Nanobody mutants against a GNAT family N-acetyltransferase

The target is a GNAT family N-acetyltransferase from Actinomycetes.

Target sequence: MTNGDQNNDGHGSTVVDAPDHNRYEIHVDGQRAGFAAYIDADNQRIFHHTVVDDQYSGRGLAGELVTAALSRTRDAGKRIVPVCSYVAKFVEKHHEFDDVVDPVTPAALEIAGAENK

Starting nanobody, numbered sequentially along the chain: EVQLVESGGGVVQPGGSLRLSCAASGFTLSSYQMYWYRQAAGIERELIAAISRGGTIVYVDSVKGRFTISRDNSENTMYLQMNSLRAEDTGLYYCARLLSEINYGAGGYRVDLSWGQGTLVTVSS

This is the structural model for those sequences.
Amino acid sequence: MTNGDQNNDGHGSTVVDAPDHNRYEIHVDGQRAGFAAYIDADNQRIFHHTVVDDQYSGRGLAGELVTAALSRTRDAGKRIVPVCSYVAKFVEKHHEFDDVVDPVTPAALEIAGAENK
Amino acid sequence: EVQLVESGGGVVQPGGSLRLSCAASGFTLSSYQMYWYRQAAGIERELIAAISRGGTIVYVDSVKGRFTISRDNSENTMYLQMNSLRAEDTGLYYCARLLSEINYGAGGYRVDLSWGQGTLVTVSS
């Protein structure tokens, strides 16, 4: 499966890496519509917050965003820690990431909570 | 009905070994993140080991190299092999299943876990 081709062609949406802000962003017509925020710790990428702005809700953008975010995280050789509820539910239903998902531990929750301050 | 039943606890001398079992019913064990916790007297439960859906395992430092988590999907059972046991390993051992949602609340992130009744491990000379 090629990465992202069908999503870009059909929707006017693009997922961009924003490592200076520790997140993946989804843009629609040049506007940021949402993001998936993470913290890197060792070889783990801890996904702690996923947002799609209300004006873009109902378009499947969160699924597109998280699909791209997790695929790119795996391609970068990092492990996924699904702290935020959207990513946690996503990996329950999308098993293609099972081999790179680490269990959520109290240590990961402390890291995620410190960054949300 | 979801149930977790721990077994295999007992009294053992320091340096000894025990194997704990966590039999699951009402759900498929390999479809969930699963945990072993322990609780010494007067202390909150502490994580000791976790296994993801895909089989990735994490141990806390105090048990690394001594404890091994595993599961047998055909028996719907998770195991904890405990070797080189020490007095500080004494406690009530629980298996737990992650419920479907991690919540962000007033005290930060928290997990909701479904617990077994526990099995007692006593390490005493």

All structures and binding effects described here come from computational prediction, not from measurement.

Mutant 1. Y35R replaces Tyr35 in the nanobody's CDR1, which lies against target Val104 and hydrogen bonds to its backbone. Predicted binding is reduced, and the starting design remains the baseline. The mutant cannot be placed on the target with confidence, so its contacts are unknown. A flexible, charged arginine is probably a poor stand-in for a ring that both covers the valine and holds a hydroxyl next to its main chain.

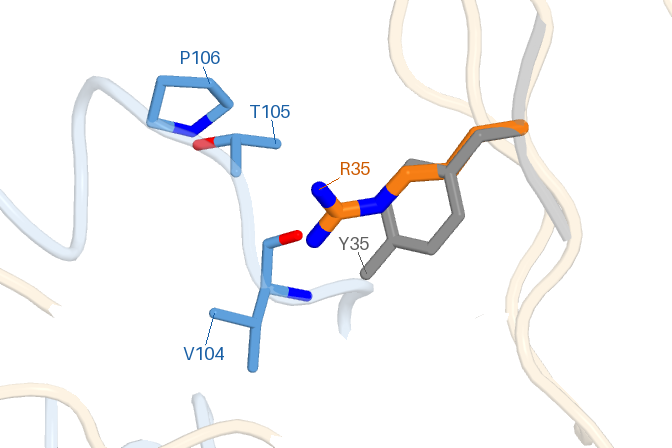
Y35R laid onto the baseline pose near target Val104, Thr105 and Pro106, with the old side chain in gray, the new one in orange and target residues in blue. Throughout, dashed lines are the polar contacts of just the one model drawn; a bond that most other predictions lack is treated as absent in the text.

Mutant 2. E101I changes Glu101 in CDR3, which forms a salt bridge with target Lys89. The mutant comes out far ahead in the prediction and becomes the baseline. Ile101 gives up the salt bridge and settles against target Val83 and Val104, taking over from the nanobody's Ile102. Nanobody Gln33 also gains packing with target Val104, while nanobody Tyr104 loses contact with target Asn116. Covering the valines with a branched hydrocarbon from this position appears to be worth much more than the charge pair.

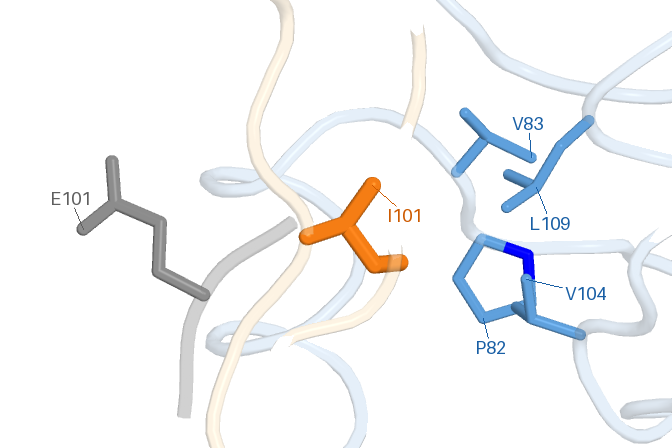
E101I, with the earlier nanobody laid onto the mutant's pose, beside target Pro82, Val83, Val104 and Leu109.

Mutant 3. I101S puts a small polar residue in place of the CDR3 isoleucine that now covers target Val83 and Val104. It is expected to be a weaker binder than the baseline, so Ile101 stays. Serine makes only a glancing contact with target Ser85 and no longer packs against the valines. Together with the glutamate result, this suggests that the position needs nonpolar bulk, and that merely removing the charge does not give the full benefit.

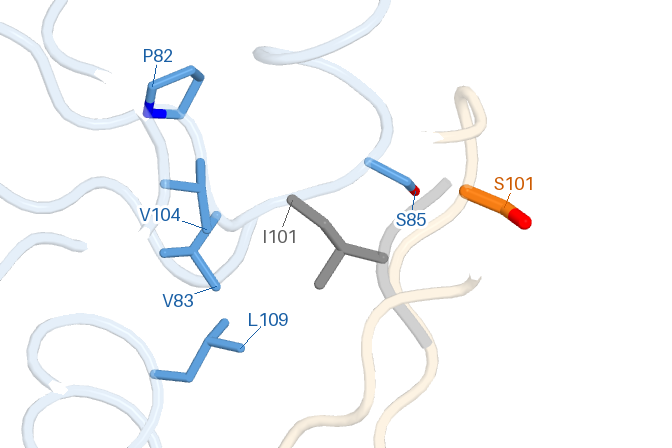
I101S with target Pro82, Val83, Ser85, Val104 and Leu109.

Mutant 4. S52R alters Ser52 in CDR2, which hydrogen bonds to the backbone of target Val101 and rests against target Pro103. Predicted binding is sharply reduced, and the substitution is dropped. No reliable bound arrangement emerges. Since serine is short enough to sit very close to the target's main chain, a likely explanation is that the long, charged arginine has no room there.

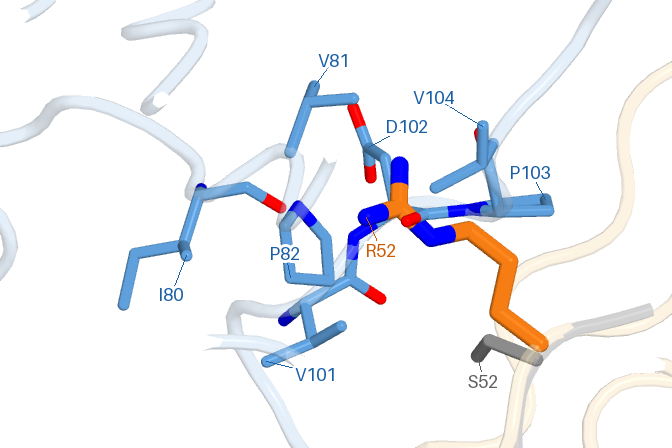
S52R overlaid on the baseline pose, near target Ile80 to Pro82 and Val101 to Val104.

Mutant 5. S52F places an aromatic ring at the same CDR2 site, where serine meets target Pro103 and the Val101 backbone. This mutant falls far behind the baseline in the prediction and is set aside. Its position on the target is also uncertain. Phenylalanine is uncharged, so the problem it shares with arginine is more plausibly size, along with the missing serine hydroxyl.

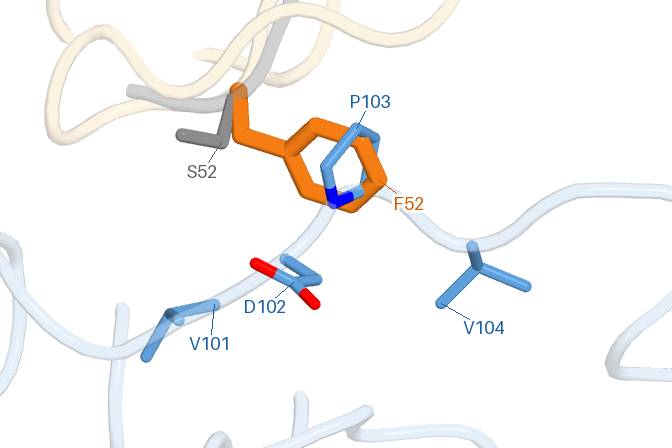
S52F overlaid on the baseline pose, next to target Val101, Asp102, Pro103 and Val104.

Mutant 6. R53F replaces Arg53 in CDR2, which lies along target Glu92, His95 and Asp98, with a hydrogen bond to the histidine and a salt bridge to the aspartate. A much weaker binder is expected, and Arg53 is retained. The modelled complex is too uncertain to give new contacts. This acidic patch presumably suits a positive side chain that can donate hydrogen bonds, and a phenyl ring supplies neither charge nor donors.

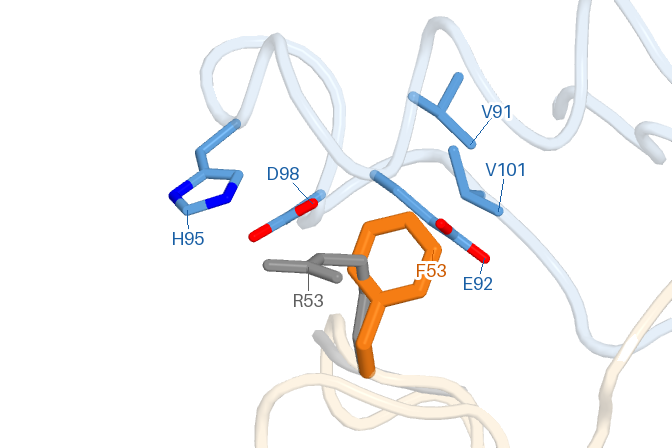
R53F laid onto the baseline pose among target Val91, Glu92, His95, Asp98 and Val101.

Mutant 7. S52G removes the CDR2 serine side chain that touches target Pro103 and bonds to the Val101 backbone. Predicted binding is reduced, leaving the baseline as it is. Gly52 only grazes Pro103, and the hydrogen bond is gone. Elsewhere, nanobody Gln33 and Arg53 lose their packing with target Val104 and His95, respectively, and nanobody Thr56 loses its hydrogen bond to target Arg79. Glycine cannot be too large, so serine seems to contribute something of its own, probably its hydrogen bond and a steadier loop.

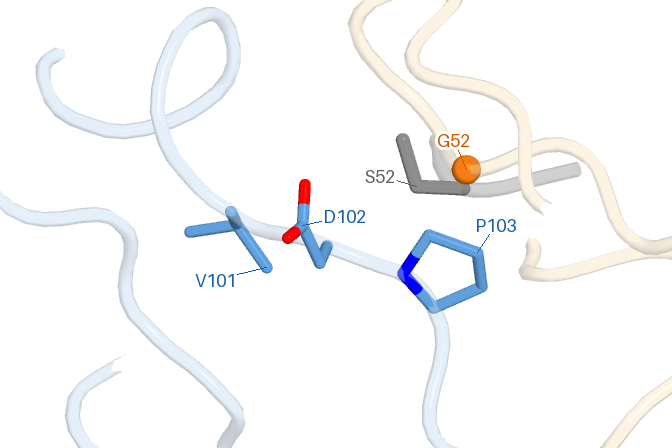
S52G with target Val101, Asp102 and Pro103.

Mutant 8. G54R adds a long, basic side chain at Gly54 in CDR2, which has only marginal contact with target Asp98. The prediction puts the mutant far behind, so glycine stays. Although an arginine near an aspartate might look attractive, no dependable complex is obtained. The loop may need glycine's small size or backbone freedom, but the contacts do not settle the cause.

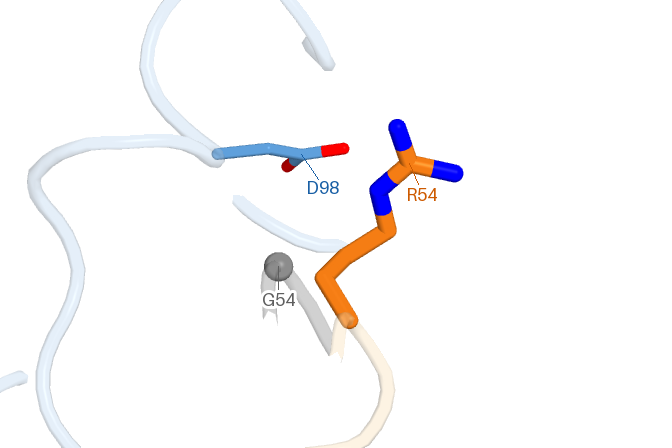
G54R with target Asp98.

Mutant 9. S52L exchanges the CDR2 serine, with its bond to the target Val101 backbone and its contact with Pro103, for a medium-sized hydrophobic residue. Predicted binding is greatly reduced, and Ser52 is kept. The mutant has no well-defined placement on the target. Leucine, phenylalanine and arginine differ in chemistry, yet all cost more than glycine, which points to a tight space where extra bulk is more damaging than an absent side chain.

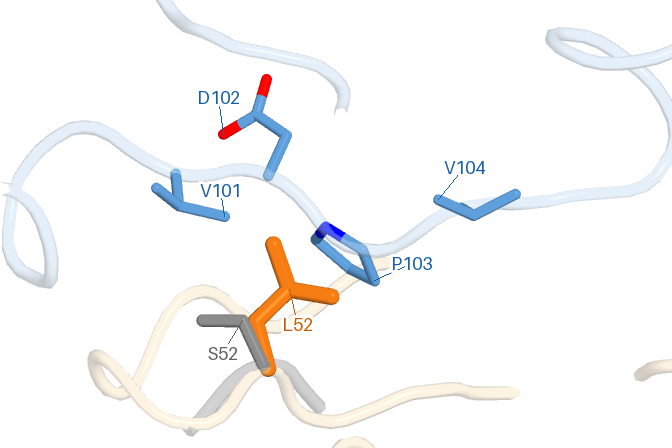
S52L overlaid on the baseline pose, beside target Val101 to Val104.

Mutant 10. Q33F changes Gln33 in CDR1, which contacts target Pro103 and Val104 and hydrogen bonds to the Val104 backbone. Predicted binding is essentially unchanged, and the baseline keeps glutamine. Phe33 lies against target Pro82, Val101 and Pro103, while nanobody Thr56 loses contact with target Asp102. The new nonpolar packing may roughly repay the lost hydrogen bond.

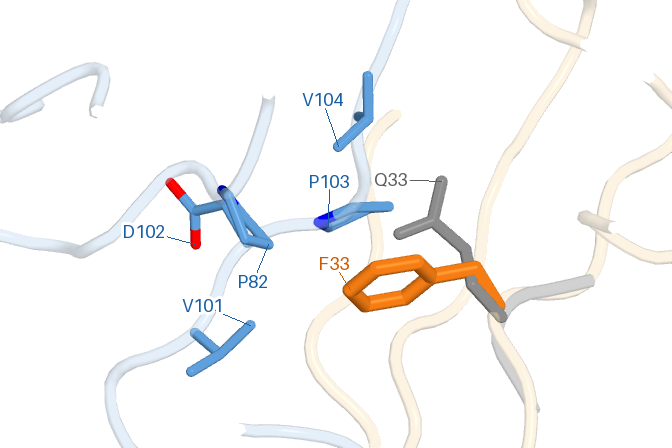
Q33F with target Pro82 and Val101 to Val104.

Mutant 11. V111L lengthens Val111 in CDR3, which only just reaches target Leu109. The mutant is expected to be a stronger binder, and the baseline becomes E101I/V111L. Leu111 fits against target Val104, Pro106 and Leu109. Nanobody Gln33 no longer packs with target Val104, nor nanobody Arg53 with target His95. The extra carbon probably lets the side chain cover a hydrophobic patch beyond valine's reach, outweighing those losses.

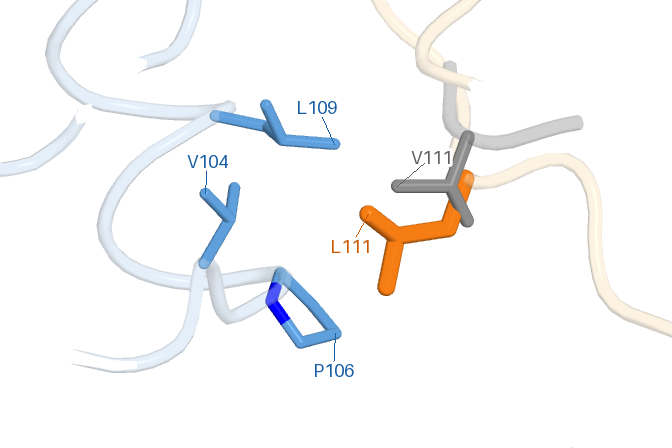
V111L with target Val104, Pro106 and Leu109.

Mutant 12. Y109L replaces Tyr109 in CDR3, which spans target Val83, Leu109, Ala112 and Gly113 and hydrogen bonds to target Asn116 and the His48 backbone. The mutant comes out about level in the prediction and is not carried forward. The new leucine keeps only the contacts with target Leu109 and Ala112. In CDR2, Thr56 trades target Arg79, Asp102 and Pro103 for Asp99, and Val58 picks up target Thr105. Nonpolar contact with the target helix may be the main job of position 109, though the CDR2 shifts complicate that reading.

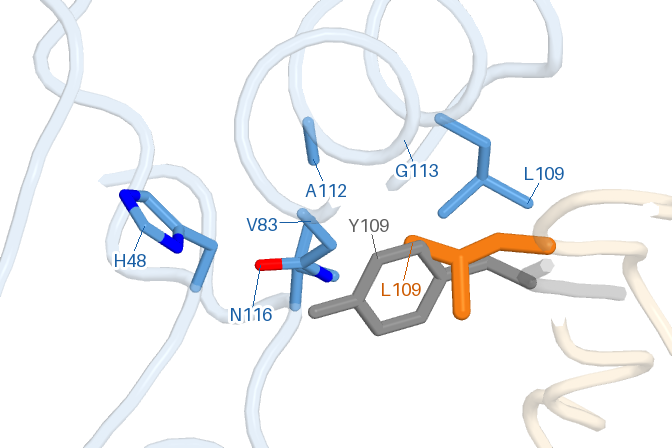
Y109L with target His48, Val83, Leu109, Ala112, Gly113 and Asn116.

Mutant 13. R110N swaps Arg110 in CDR3, which brushes target Leu109, for a shorter, neutral residue. There is no clear change in predicted binding, and arginine remains. Asn110 has the same faint contact with that leucine. Neither side chain does much at the interface, which probably explains why the loss of charge and length is tolerated.

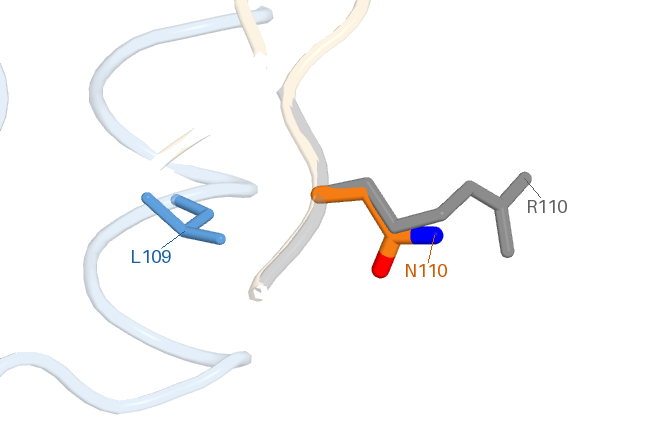
R110N with target Leu109.

Mutant 14. G107S adds a small side chain at Gly107 in CDR3, which skims target Gly113, Asn116 and Lys117. The mutant is expected to bind about as well as the baseline and is not adopted. Ser107 has no consistent target contact. Target Asn116, however, gains hydrogen bonds with nanobody Asn103 and the Gly105 backbone, as well as packing from nanobody Tyr109. These additions bring no clear benefit, perhaps because they lie at the edge of the site.

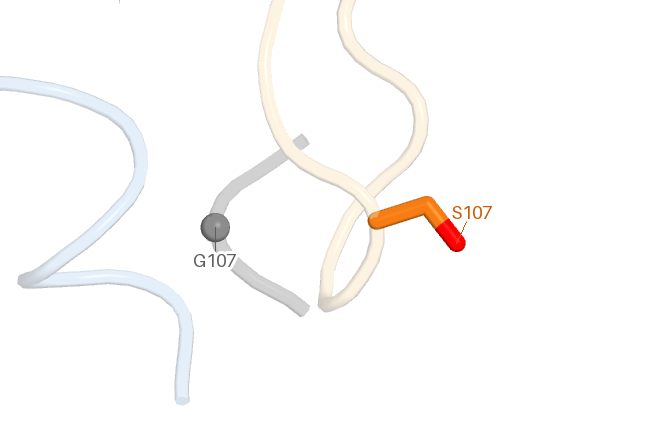
G107S, with the earlier nanobody laid onto the mutant's pose and no target residue close enough to draw.

Mutant 15. R53L replaces the CDR2 arginine, which in the current baseline touches target Glu92, hydrogen bonds to the Val91 backbone and forms a salt bridge with Asp98. It comes out behind in the prediction, so Arg53 stays. Leu53 still rests against target Glu92 and Asp98 but makes neither polar interaction. As with phenylalanine, a hydrophobic side chain seems unable to replace arginine's charge and hydrogen bonding on this acidic surface.

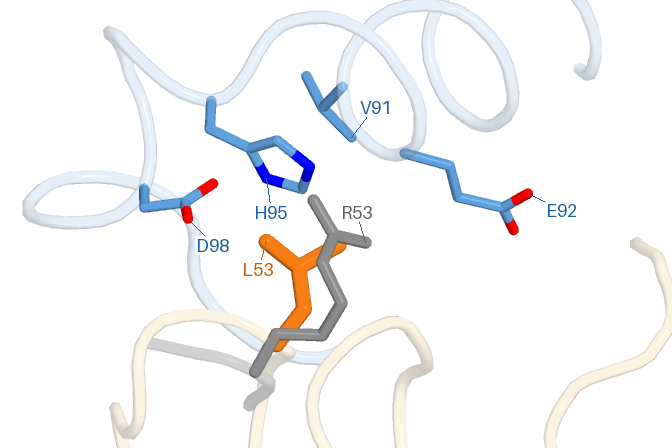
R53L with target Val91, Glu92, His95 and Asp98.

Mutant 16. T56N changes Thr56 in CDR2, which hydrogen bonds to target Arg79 and sits against target Asp102 and Pro103. Predicted binding is improved, and the substitution joins the baseline. Asn56 keeps the bond to Arg79, now packs against target Val101, and hydrogen bonds to the backbone of target Asp98, Asp99 and Val101. Nanobody Ser52 and Val58 gain contact with target Asp102 and Thr105, respectively. The amide reaches farther than threonine's hydroxyl and has separate donor and acceptor groups, which likely suits the exposed main chain of this target loop.

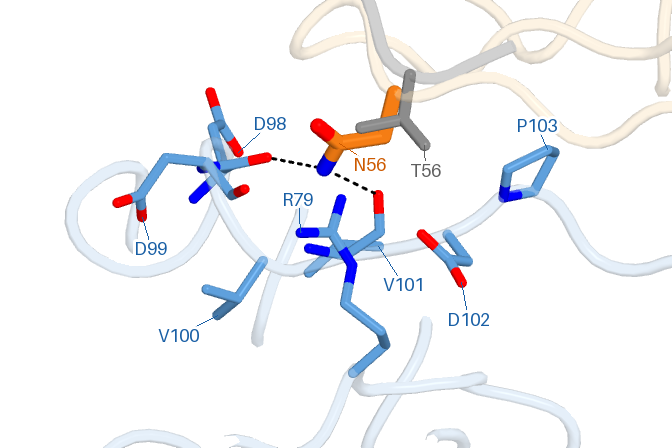
T56N with target Arg79 and Asp98 to Pro103.

Mutant 17. I51V shortens Ile51 in CDR2, which has only a slight contact with target Pro103. Predicted binding is effectively unchanged, and isoleucine is retained. Val51 is just as peripheral to the proline. The side chain probably serves the nanobody's own fold more than the interface, and a similar branched residue can do the same.

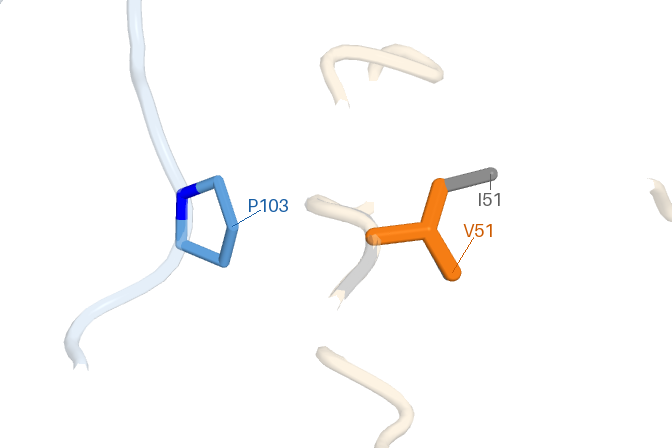
I51V with target Pro103.

The best design of the series is T56N/E101I/V111L. It is expected to be a much stronger binder than the starting nanobody, and its interface is modelled with confidence.

Final sequence: EVQLVESGGGVVQPGGSLRLSCAASGFTLSSYQMYWYRQAAGIERELIAAISRGGNIVYVDSVKGRFTISRDNSENTMYLQMNSLRAEDTGLYYCARLLSIINYGAGGYRLDLSWGQGTLVTVSS

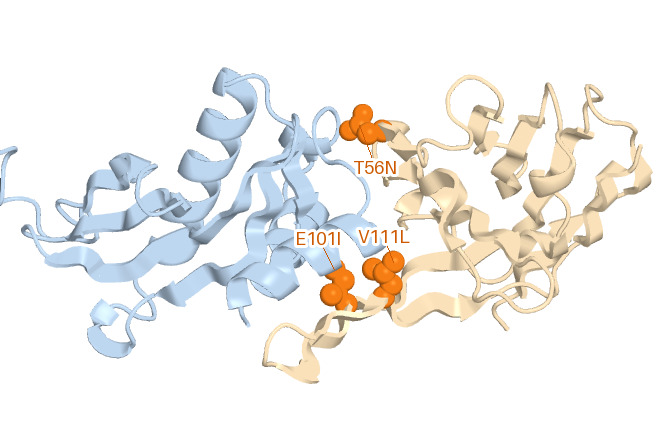
The whole final complex, with the target in pale blue, the nanobody in pale orange and the side chains that differ from the start as orange spheres.

The predictions favor a binder that holds the target stretch from Asp98 to Pro106 through both its backbone and its nonpolar side chains. In CDR2, this calls for a small hydroxyl at Ser52, an amide at Asn56 to pair with the target main chain, and a positive Arg53 facing target Asp98. In CDR1, Tyr35 and Gln33 bond to the backbone of target Val104, although phenylalanine serves about equally at position 33. Nanobody Leu47, Ala50 and Val58 also line this stretch, but their preferences are untested.

In CDR3, the predictions favor aliphatic side chains large enough to reach the target's hydrophobic surface: Ile101 against target Val83 and Val104, and Leu111 against target Val104, Pro106 and Leu109. Nanobody position 109 accepts tyrosine or leucine, and the substitutions tried at 51, 107 and 110 make little difference. The changes to avoid, as far as predicted binding goes, are added bulk or glycine at 52, hydrophobic residues at 53, arginine at 35 or 54, and an acidic or small polar residue at 101.